Biochemist: The target is a mycobacterial protein containing the C-terminal domain of large ribosomal subunit protein bL12: MDDPQVYRRLALLEQQVRLLSERLEVPCPTFGSDVGATASGAFENGVPAEVVGLARSGNKIAAIKLYRQLTGAGLREAKEVVDPL

The starting antibody Fv, numbered sequentially along each chain, is: VH: DVQLQESGPSLVKPSQTLSLTCSVTGDSDTDYLDSWIRKFPGNRLEYMGYVLDDGSTSYNPSLKSRISITRDTSKNQYYLDLNSVTTEDTATYYCANDLDIYWGQGTLVTVSA VL: DIVLTQSPATLSVTPGNSVSLSCRASQSVGRLLHWYQQKSHESPRLLIKFAKYLASGIPSRFSGSGSGTDFTLSINSVETEDFGMYFCQQSYSNLSTFGGGTKLEIK

Backbone model:
């Protein structure tokens, strides 16, 4: 059914992604094992939750700035992500 | 790379309009928010206002009746007009863009009779 | 208006020692607080973004901490090129404000 070595390898890869995301100061993707994760590092529809919160509170300029910090995106991509929020 | 350069008069008389130009060279993906900031003698920084890529503006309330920020995308330039200046407007004026990441070198404008 | 109060106004330090600069906001700005350095005859240079993220090209002896209303810029083992003015900026409101600055000078 389930191969224990496959799950162990997935866990190791997920940990490496978390370490690299932290090192690069980008949001870590949510993994299946992260069901119920909150606040810090969380995403809403592929957008960091803090960015969504800023945009919904009416501060889209700060949301764009934070999105670029967290994802490394260019200004154009950040605008396209934040403007419709 | 993005480079910004302020240009305009270094001396303006009281009651006149201070007009400055910011010339932007480099990658155009930095043109979302274009702003003006000034530094007074004594090292106080004041965020004067900005213009967005859709032409909408936001101005410091202390300047709202006197300030205008506009842009000409065909020239990659944006402008500051500050009306009815007084000696209190003597400052170094900076243009900035890309959400205040890139700053020009600054230009000292003295307002004096 | 969100008022940022920086202290001390002037900080004298011997190179090699460490210092901390304070910025206090009149209301919470979350972590939307940024630090700039300005040396004589130069434009402001971004040091720290969002309270704690080191800007590109900034030496690791600079660090930032805090959230809400109380923020600290720390310089570990001050070097001679670090002397100058330091400003905090908040971007919580749509129109940013700056602190009054701290002058870092040689003791």
């Amino acid at each position: 059914m389930d191969d224990p070595q496959v799950y162990r390898r997935l866990a190791l890869l997920e940990q490496q992604v978390r370490l690299l995301s932290e090192r690069l100061e980008v949001p870590c993707p949510t993994f299946g094992s992260d069901v119920g994760a909150t606040a810090s590092g969380a995403f809403e529809n592929g957008v960091p939750a803090e960015v969504v919160g800023l945009a919904r509170s009416g501060n889209k300029i700060a949301a764009i700035k934070l999105y670029r910090q967290l994802t490394g995106a260019g200004l154009r991509e950040a605008k396209e992500v934040v403007d419709p929020l | 790379d993005v480079q910004l350069q302020e240009s305009g008069p270094s001396l303006v008389k009281p009651s006149q309009t201070l007009s400055l130009t910011c010339s932007v060279t480099g990658d155009s993906d930095t043109d979302y928010l274009d702003s003006w900031i000034r530094k007074f003698p004594g090292n106080r920084l004041e965020y004067m206002g900005y213009v967005l890529d859709d032409g909408s503006t936001s101005y410091n309330p202390s300047l709202k009746s006197r300030i205008s920020i506009t842009r000409d995308t065909s020239k990659n330039q944006y402008y500051l007009d500050l009306n009815s200046v007084t000696t209190e407007d003597t400052a170094t004026y900076y243009c900035a863009n890309d959400l205040d990441i890139y700053w020009g070198q600054g230009t000292l404008v003295t307002v004096s009779a | 208006d969100i008022v940022l109060t920086q202290s001390p106004a002037t900080l004298s330090v011997t190179p090699g020692n460490s210092v901390s600069l304070s910025c206090r906001a009149s209301q919470s700005v979350g972590r939307l607080l940024h630090w700039y350095q300005q040396k004589s005859h130069e434009s402001p240079r971004l040091l720290i973004k969002f309270a704690k993220y080191l800007a590109s090209g900034i030496p690791s002896r600079f660090s930032g901490s805090g959230s809400g209303t109380d923020f600290t810029l720390s310089i570990n083992s001050v070097e001679t090129e670090d002397f100058g003015m330091y400003f905090c900026q908040q971007s919580y409101s749509n129109l940013s404000t700056f602190g009054g600055g701290t002058k870092l000078e040689i003791k």

Where do they meet?

Structural biologist: On a mostly helical surface, where the target's hydrophobic L54, I61, I64, L66 and L75 lie among charged E50, K65, R68 and K79, polar Q69 and the loop residue N59. All structures here are computed, and so is every verdict on whether a change helps binding, harms it or leaves it alone.

Biochemist: With that Fv as the template, what about heavy-chain Y32→H, Y50→M, D53→I and D98→N?

Structural biologist: The modelled interaction gets much weaker, and no reliable pose emerges. In the template, heavy-chain Y32 lies against target I64, L75 and K79, Y50 meets target I61, and D53 and D98 form salt bridges with target K79 and R68. Removing those negative charges plausibly hurts, though the tyrosine changes may too.

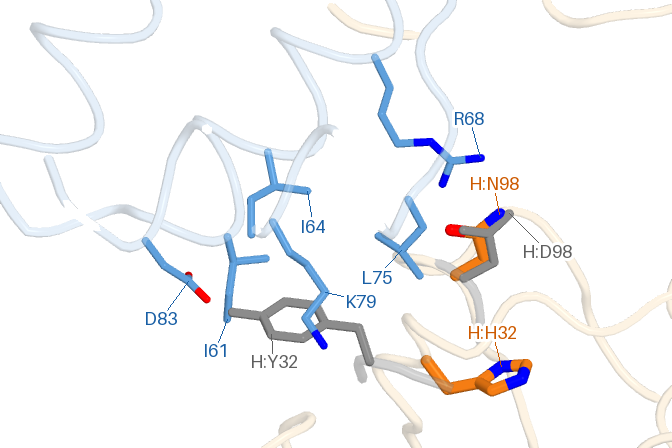
Heavy-chain Y32→H and D98→N on the earlier pose near target I64, R68, L75 and K79, with old side chains gray, new ones orange and target residues blue. Only one of the repeated predictions is pictured each time, with dashes for its possible hydrogen bonds; the discussion ignores those that don't recur across predictions.

Biochemist: Heavy-chain D98→A with light-chain L32→W?

Structural biologist: That is predicted to be strongly deleterious, again without a trustworthy pose. Alanine cannot pair with target R68, and tryptophan may be too bulky where the CDR-L1 leucine touched target L54 and A62. Either could be responsible.

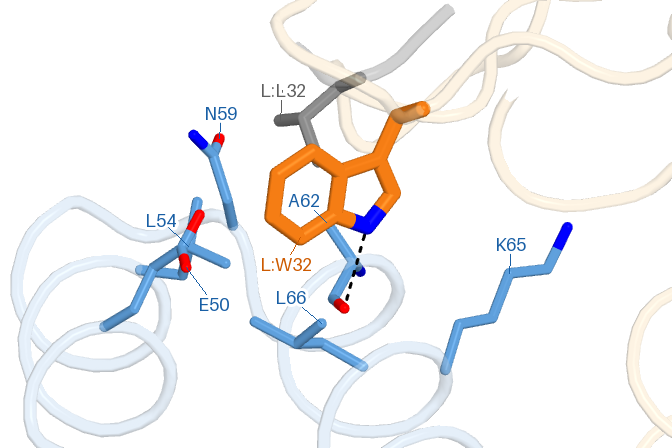
Light-chain L32→W with target L54, A62 and L66.

Biochemist: And heavy-chain Y32→W with light-chain V29→I?

Structural biologist: The pair is predicted to be neutral, so the template stays. In CDR-H1, tryptophan keeps the tyrosine's partners and also reaches target I61, suggesting room for a larger ring. Light-chain position 29 makes no lasting contact either way.

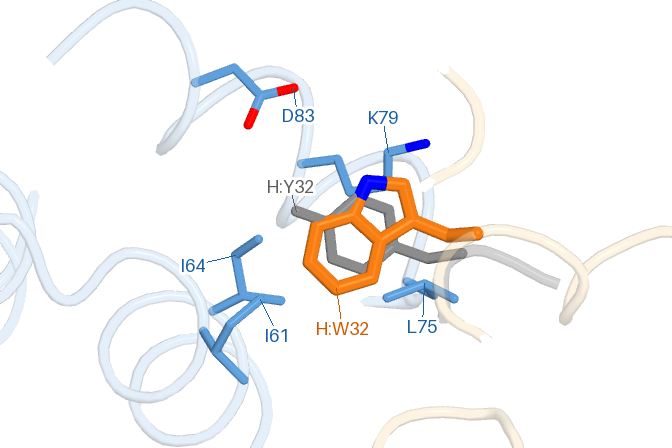
Heavy-chain Y32→W with target I61, I64, L75 and K79.

Biochemist: What do heavy-chain L33→M and light-chain Y92→S do?

Structural biologist: The modelled interaction gets stronger, and this mutant becomes the template. Methionine, hydrophobic like leucine, still rests on target I61, and serine preserves a backbone hydrogen bond to target N59. Heavy-chain D29 gains hydrogen bonds to the backbone of target L75 and R76. Those may help, but neither change can be credited alone.

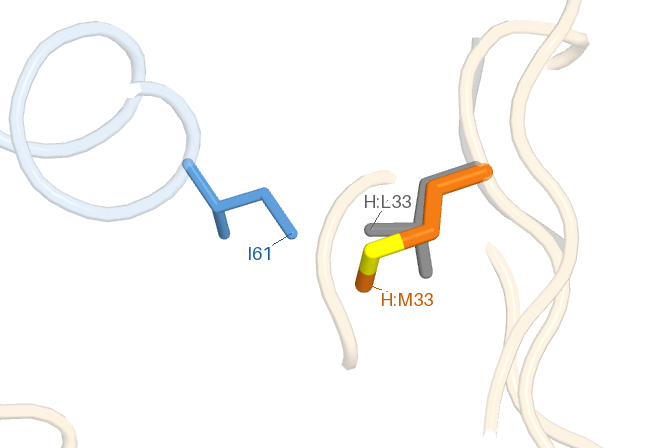
Heavy-chain L33→M beside target I61.

Biochemist: Take heavy-chain Y32→F and D98→Y, with light-chain R31→N and Y53→S.

Structural biologist: Predicted binding is far weaker, and the pose is uncertain. The changes remove the charges that paired heavy-chain D98 with target R68 and light-chain R31 with target E50, plus the light-chain ring against target Q69. Every D98 replacement so far has accompanied an unreliable pose, which hints that its charge matters in this template.

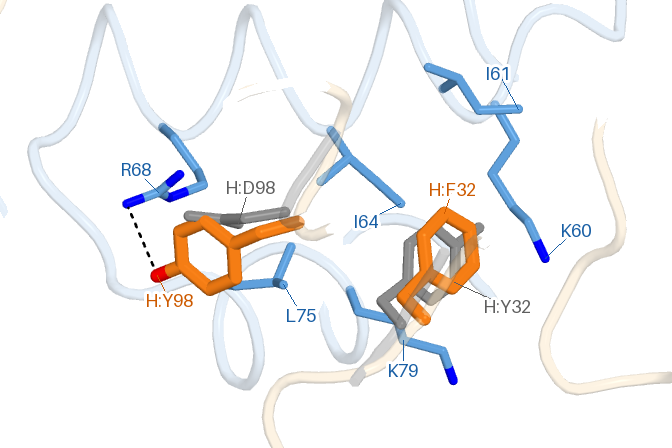
Heavy-chain Y32→F and D98→Y with target I64, R68, L75 and K79.

Biochemist: How about heavy-chain I101→Q and light-chain L32→T?

Structural biologist: They are predicted to be neutral and are not kept. Heavy-chain I101 only grazed target R68, and glutamine makes no steady contact. Threonine still meets target L54, so a smaller branched side chain seems tolerable. Elsewhere, gains at target K65 and A62 may offset losses at L75 and R76.

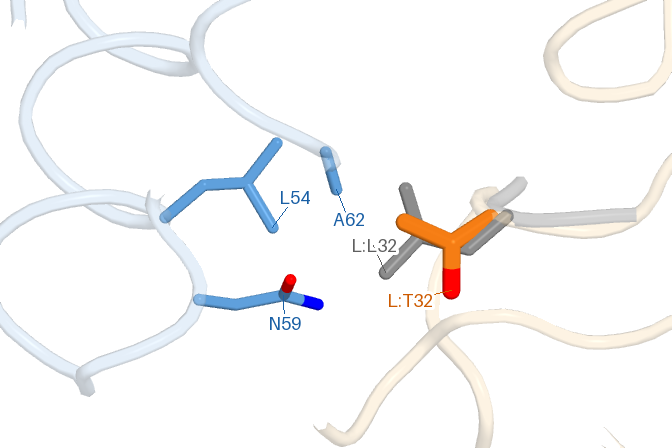
Light-chain L32→T with target L54, N59 and A62.

Biochemist: Next is heavy-chain I101→L, with light-chain V29→I, K52→S and S92→Y.

Structural biologist: The modelled interaction gets much stronger, and all four enter the template. The restored CDR-L3 tyrosine lies against target L54 and N59 and hydrogen-bonds to N59, where serine offered only a backbone bond. The other three changed residues have no steady target contact.

The pose also shifts. Heavy-chain D100 takes over the salt bridge to target R68 from D98, heavy-chain L99 settles against that arginine, and heavy-chain L52 reaches target I61, while heavy-chain D29 loses its hydrogen bonds. Since the starting Fv also had this tyrosine, the gain probably depends on the combination.

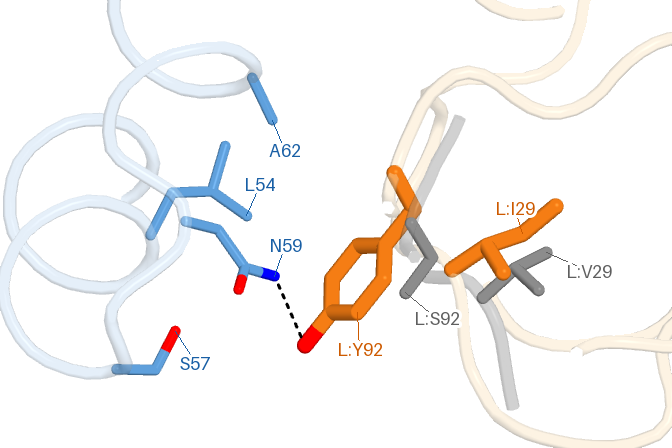
Light-chain S92→Y and V29→I, with the old binder laid onto the new pose, near target L54, S57 and N59.

Biochemist: What happens with heavy-chain T30→G, Y32→P and L101→I, plus light-chain L32→S?

Structural biologist: The predicted effect is strongly deleterious. Proline merely brushes target L75, where tyrosine covered I64, L75 and K79, and serine hardly reaches target L54 and A62. Glycine gives up a faint contact with target R68, and heavy-chain position 101 stays clear. The pose shifts, returning the R68 salt bridge to heavy-chain D98. Lost hydrophobic cover is a likely contributor.

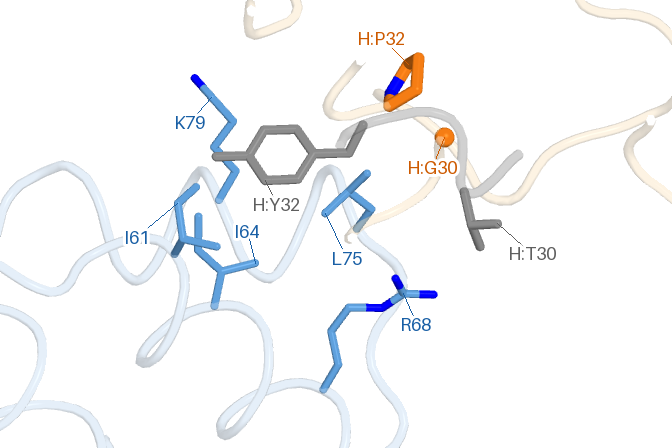
Heavy-chain Y32→P and T30→G with target I64, R68, L75 and K79.

Biochemist: And light-chain L54→K with N94→L?

Structural biologist: The modelled interaction gets weaker. Light-chain position 54 is out of contact before and after, and leucine meets target I61 as asparagine did. However, heavy-chain Y50 loses I61 and light-chain Y92 no longer nestles against target N59, so the leucine may disturb its neighbours.

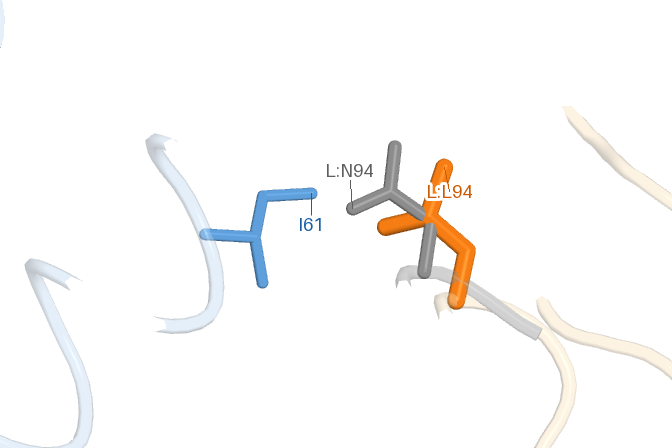
Light-chain N94→L beside target I61.

Biochemist: Consider light-chain G30→T, F50→H, Y53→G and L54→Q.

Structural biologist: Together they are predicted to be highly deleterious. In CDR-L2, F50 lay across target K65, L66 and Q69; histidine gains a hydrogen bond to Q69 but loses K65. Glycine removes the other ring against Q69, and the pose moves. Light-chain positions 30 and 54 stay out of contact. A new polar bond apparently cannot replace the lost aromatic surface.

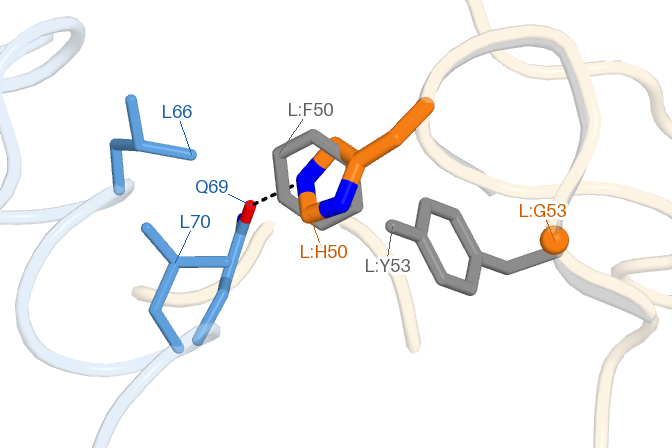
Light-chain F50→H and Y53→G, with the old binder laid onto the new pose, near target L66, Q69 and L70.

Biochemist: What of heavy-chain D29→E with light-chain F50→L?

Structural biologist: Here the modelled interaction gets much weaker. Glutamate loses a marginal contact with target L75. Leucine holds only target L66, and in the shifted pose light-chain Y53 also leaves target Q69. Being hydrophobic may not suffice at light-chain position 50, where a flat ring spans more of the helix.

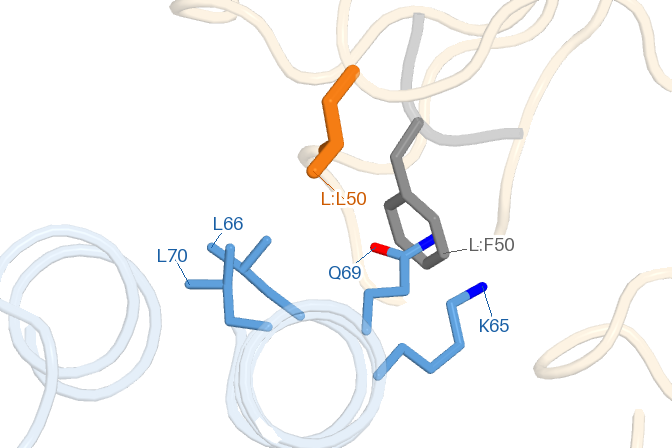
Light-chain F50→L with target K65, L66 and Q69.

Biochemist: Then heavy-chain D98→G, with light-chain S56→T, Y92→R and N94→R?

Structural biologist: This mutant is predicted to be strongly deleterious. Light-chain R92 keeps just a backbone bond to target N59, and R94 trades target I61 for a bond to the backbone of target G58. Long charged side chains probably suit these hydrophobic patches poorly. Heavy-chain D98 and light-chain S56 had only faint contacts, but heavy-chain D100 loses target R68, perhaps because glycine loosens CDR-H3.

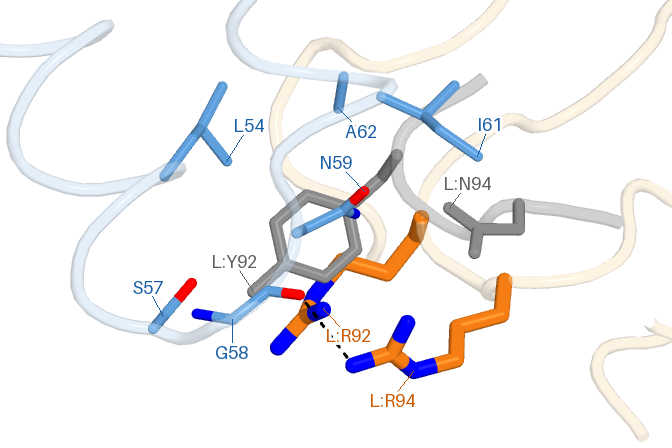
Light-chain Y92→R and N94→R with target L54, G58, N59 and I61.

Biochemist: How do heavy-chain Y32→F and light-chain K49→L fare?

Structural biologist: The modelled interaction gets far weaker. Phenylalanine keeps the tyrosine's partners and adds target K60, while the framework leucine exchanges a slight touch on target Q69 for contact with K65. These local contacts don't explain the drop. The shifted pose may: heavy-chain L99 and D100 leave target R68, and heavy-chain L52 leaves target I61.

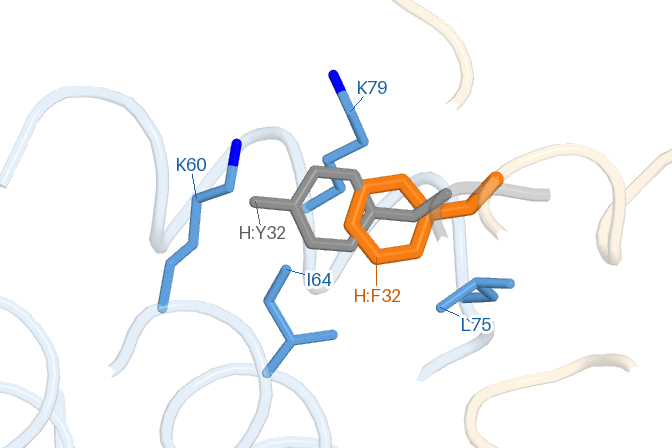
Heavy-chain Y32→F, with the old binder laid onto the new pose, near target K60, I64, L75 and K79.

Biochemist: And heavy-chain D29→L and D53→E, with light-chain F50→Y and Y53→W?

Structural biologist: They are predicted to be markedly deleterious. Heavy-chain L29 makes no steady contact, E53 keeps the salt bridge to target K79 and adds L75, and light-chain W53 extends to target Y7 and L70. Yet light-chain Y50 loses target K65, and as the pose shifts, heavy-chain L99 leaves target L75 and D100 leaves R68. Extra reach at the rim may come at the centre's expense.

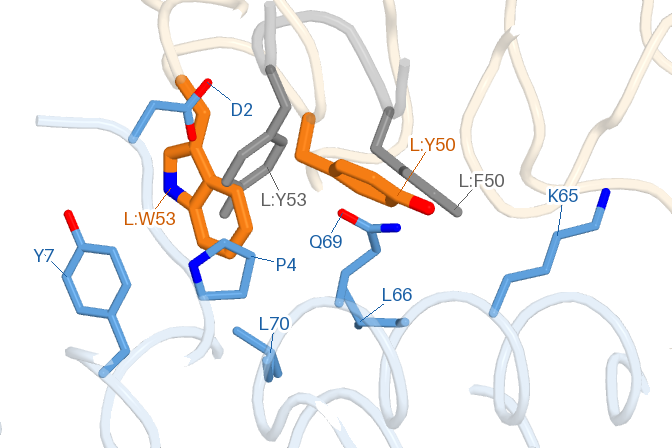
Light-chain Y53→W and F50→Y with target Y7, K65, L66, Q69 and L70.

Biochemist: What about light-chain F50→W and Y92→F?

Structural biologist: The modelled interaction gets much weaker, leaving no dependable pose. Tryptophan may crowd the helix at target K65, L66 and Q69, and phenylalanine lacks the hydroxyl that may bond to target N59. Their effects cannot be separated.

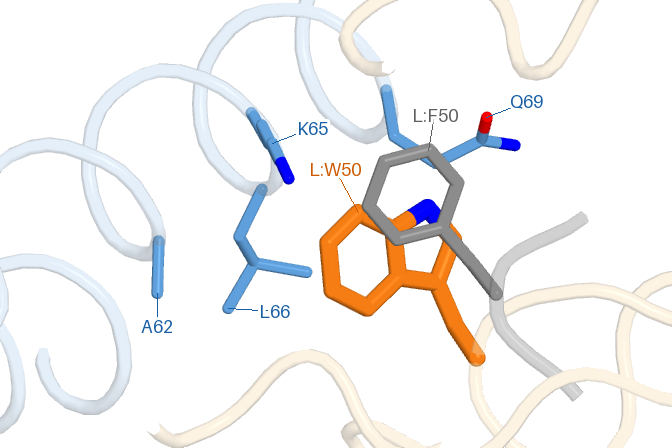
Light-chain F50→W with target A62, K65, L66 and Q69.

Biochemist: Which design comes out best overall?

Structural biologist: The template carrying heavy-chain L33→M and I101→L and light-chain V29→I and K52→S, with light-chain Y92 restored. Its modelled interaction is much stronger than the starting Fv's, though confidence in the interface is moderate and real binding is unknown. Its sequence is: VH: DVQLQESGPSLVKPSQTLSLTCSVTGDSDTDYMDSWIRKFPGNRLEYMGYVLDDGSTSYNPSLKSRISITRDTSKNQYYLDLNSVTTEDTATYYCANDLDLYWGQGTLVTVSA VL: DIVLTQSPATLSVTPGNSVSLSCRASQSIGRLLHWYQQKSHESPRLLIKFASYLASGIPSRFSGSGSGTDFTLSINSVETEDFGMYFCQQSYSNLSTFGGGTKLEIK

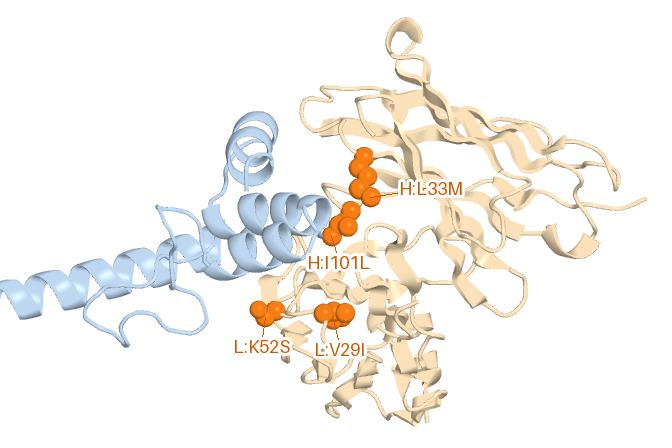
The final complex, with the target pale blue, the binder pale orange and side chains that differ from the start as orange spheres.

Biochemist: So what does this target want from a binder?

Structural biologist: The predictions favor hydrophobic cover on its helices, flanked by complementary charges. On the heavy-chain side, that means tyrosine or possibly tryptophan at 32 over target I64, L75 and K79, with M33, Y50 and L52 around target I61. Heavy-chain D53 and D100 pair with target K79 and R68, and heavy-chain L99 lies against R68 and L75.

On the light-chain side, they favor phenylalanine at 50 across target K65, L66 and Q69, with Y53 beside it. Light-chain R31 pairs with target E50, leucine or perhaps threonine at 32 covers target L54, and Y92 offers a ring and a hydrogen bond at target L54 and N59.

They disfavor removing the acids that face target R68 and K79, replacing light-chain F50, putting proline at heavy-chain 32 or arginines in CDR-L3, and adding peripheral contacts while CDR-H3 loses its hold on R68. Because the changes always came in groups, each single-position preference remains an inference.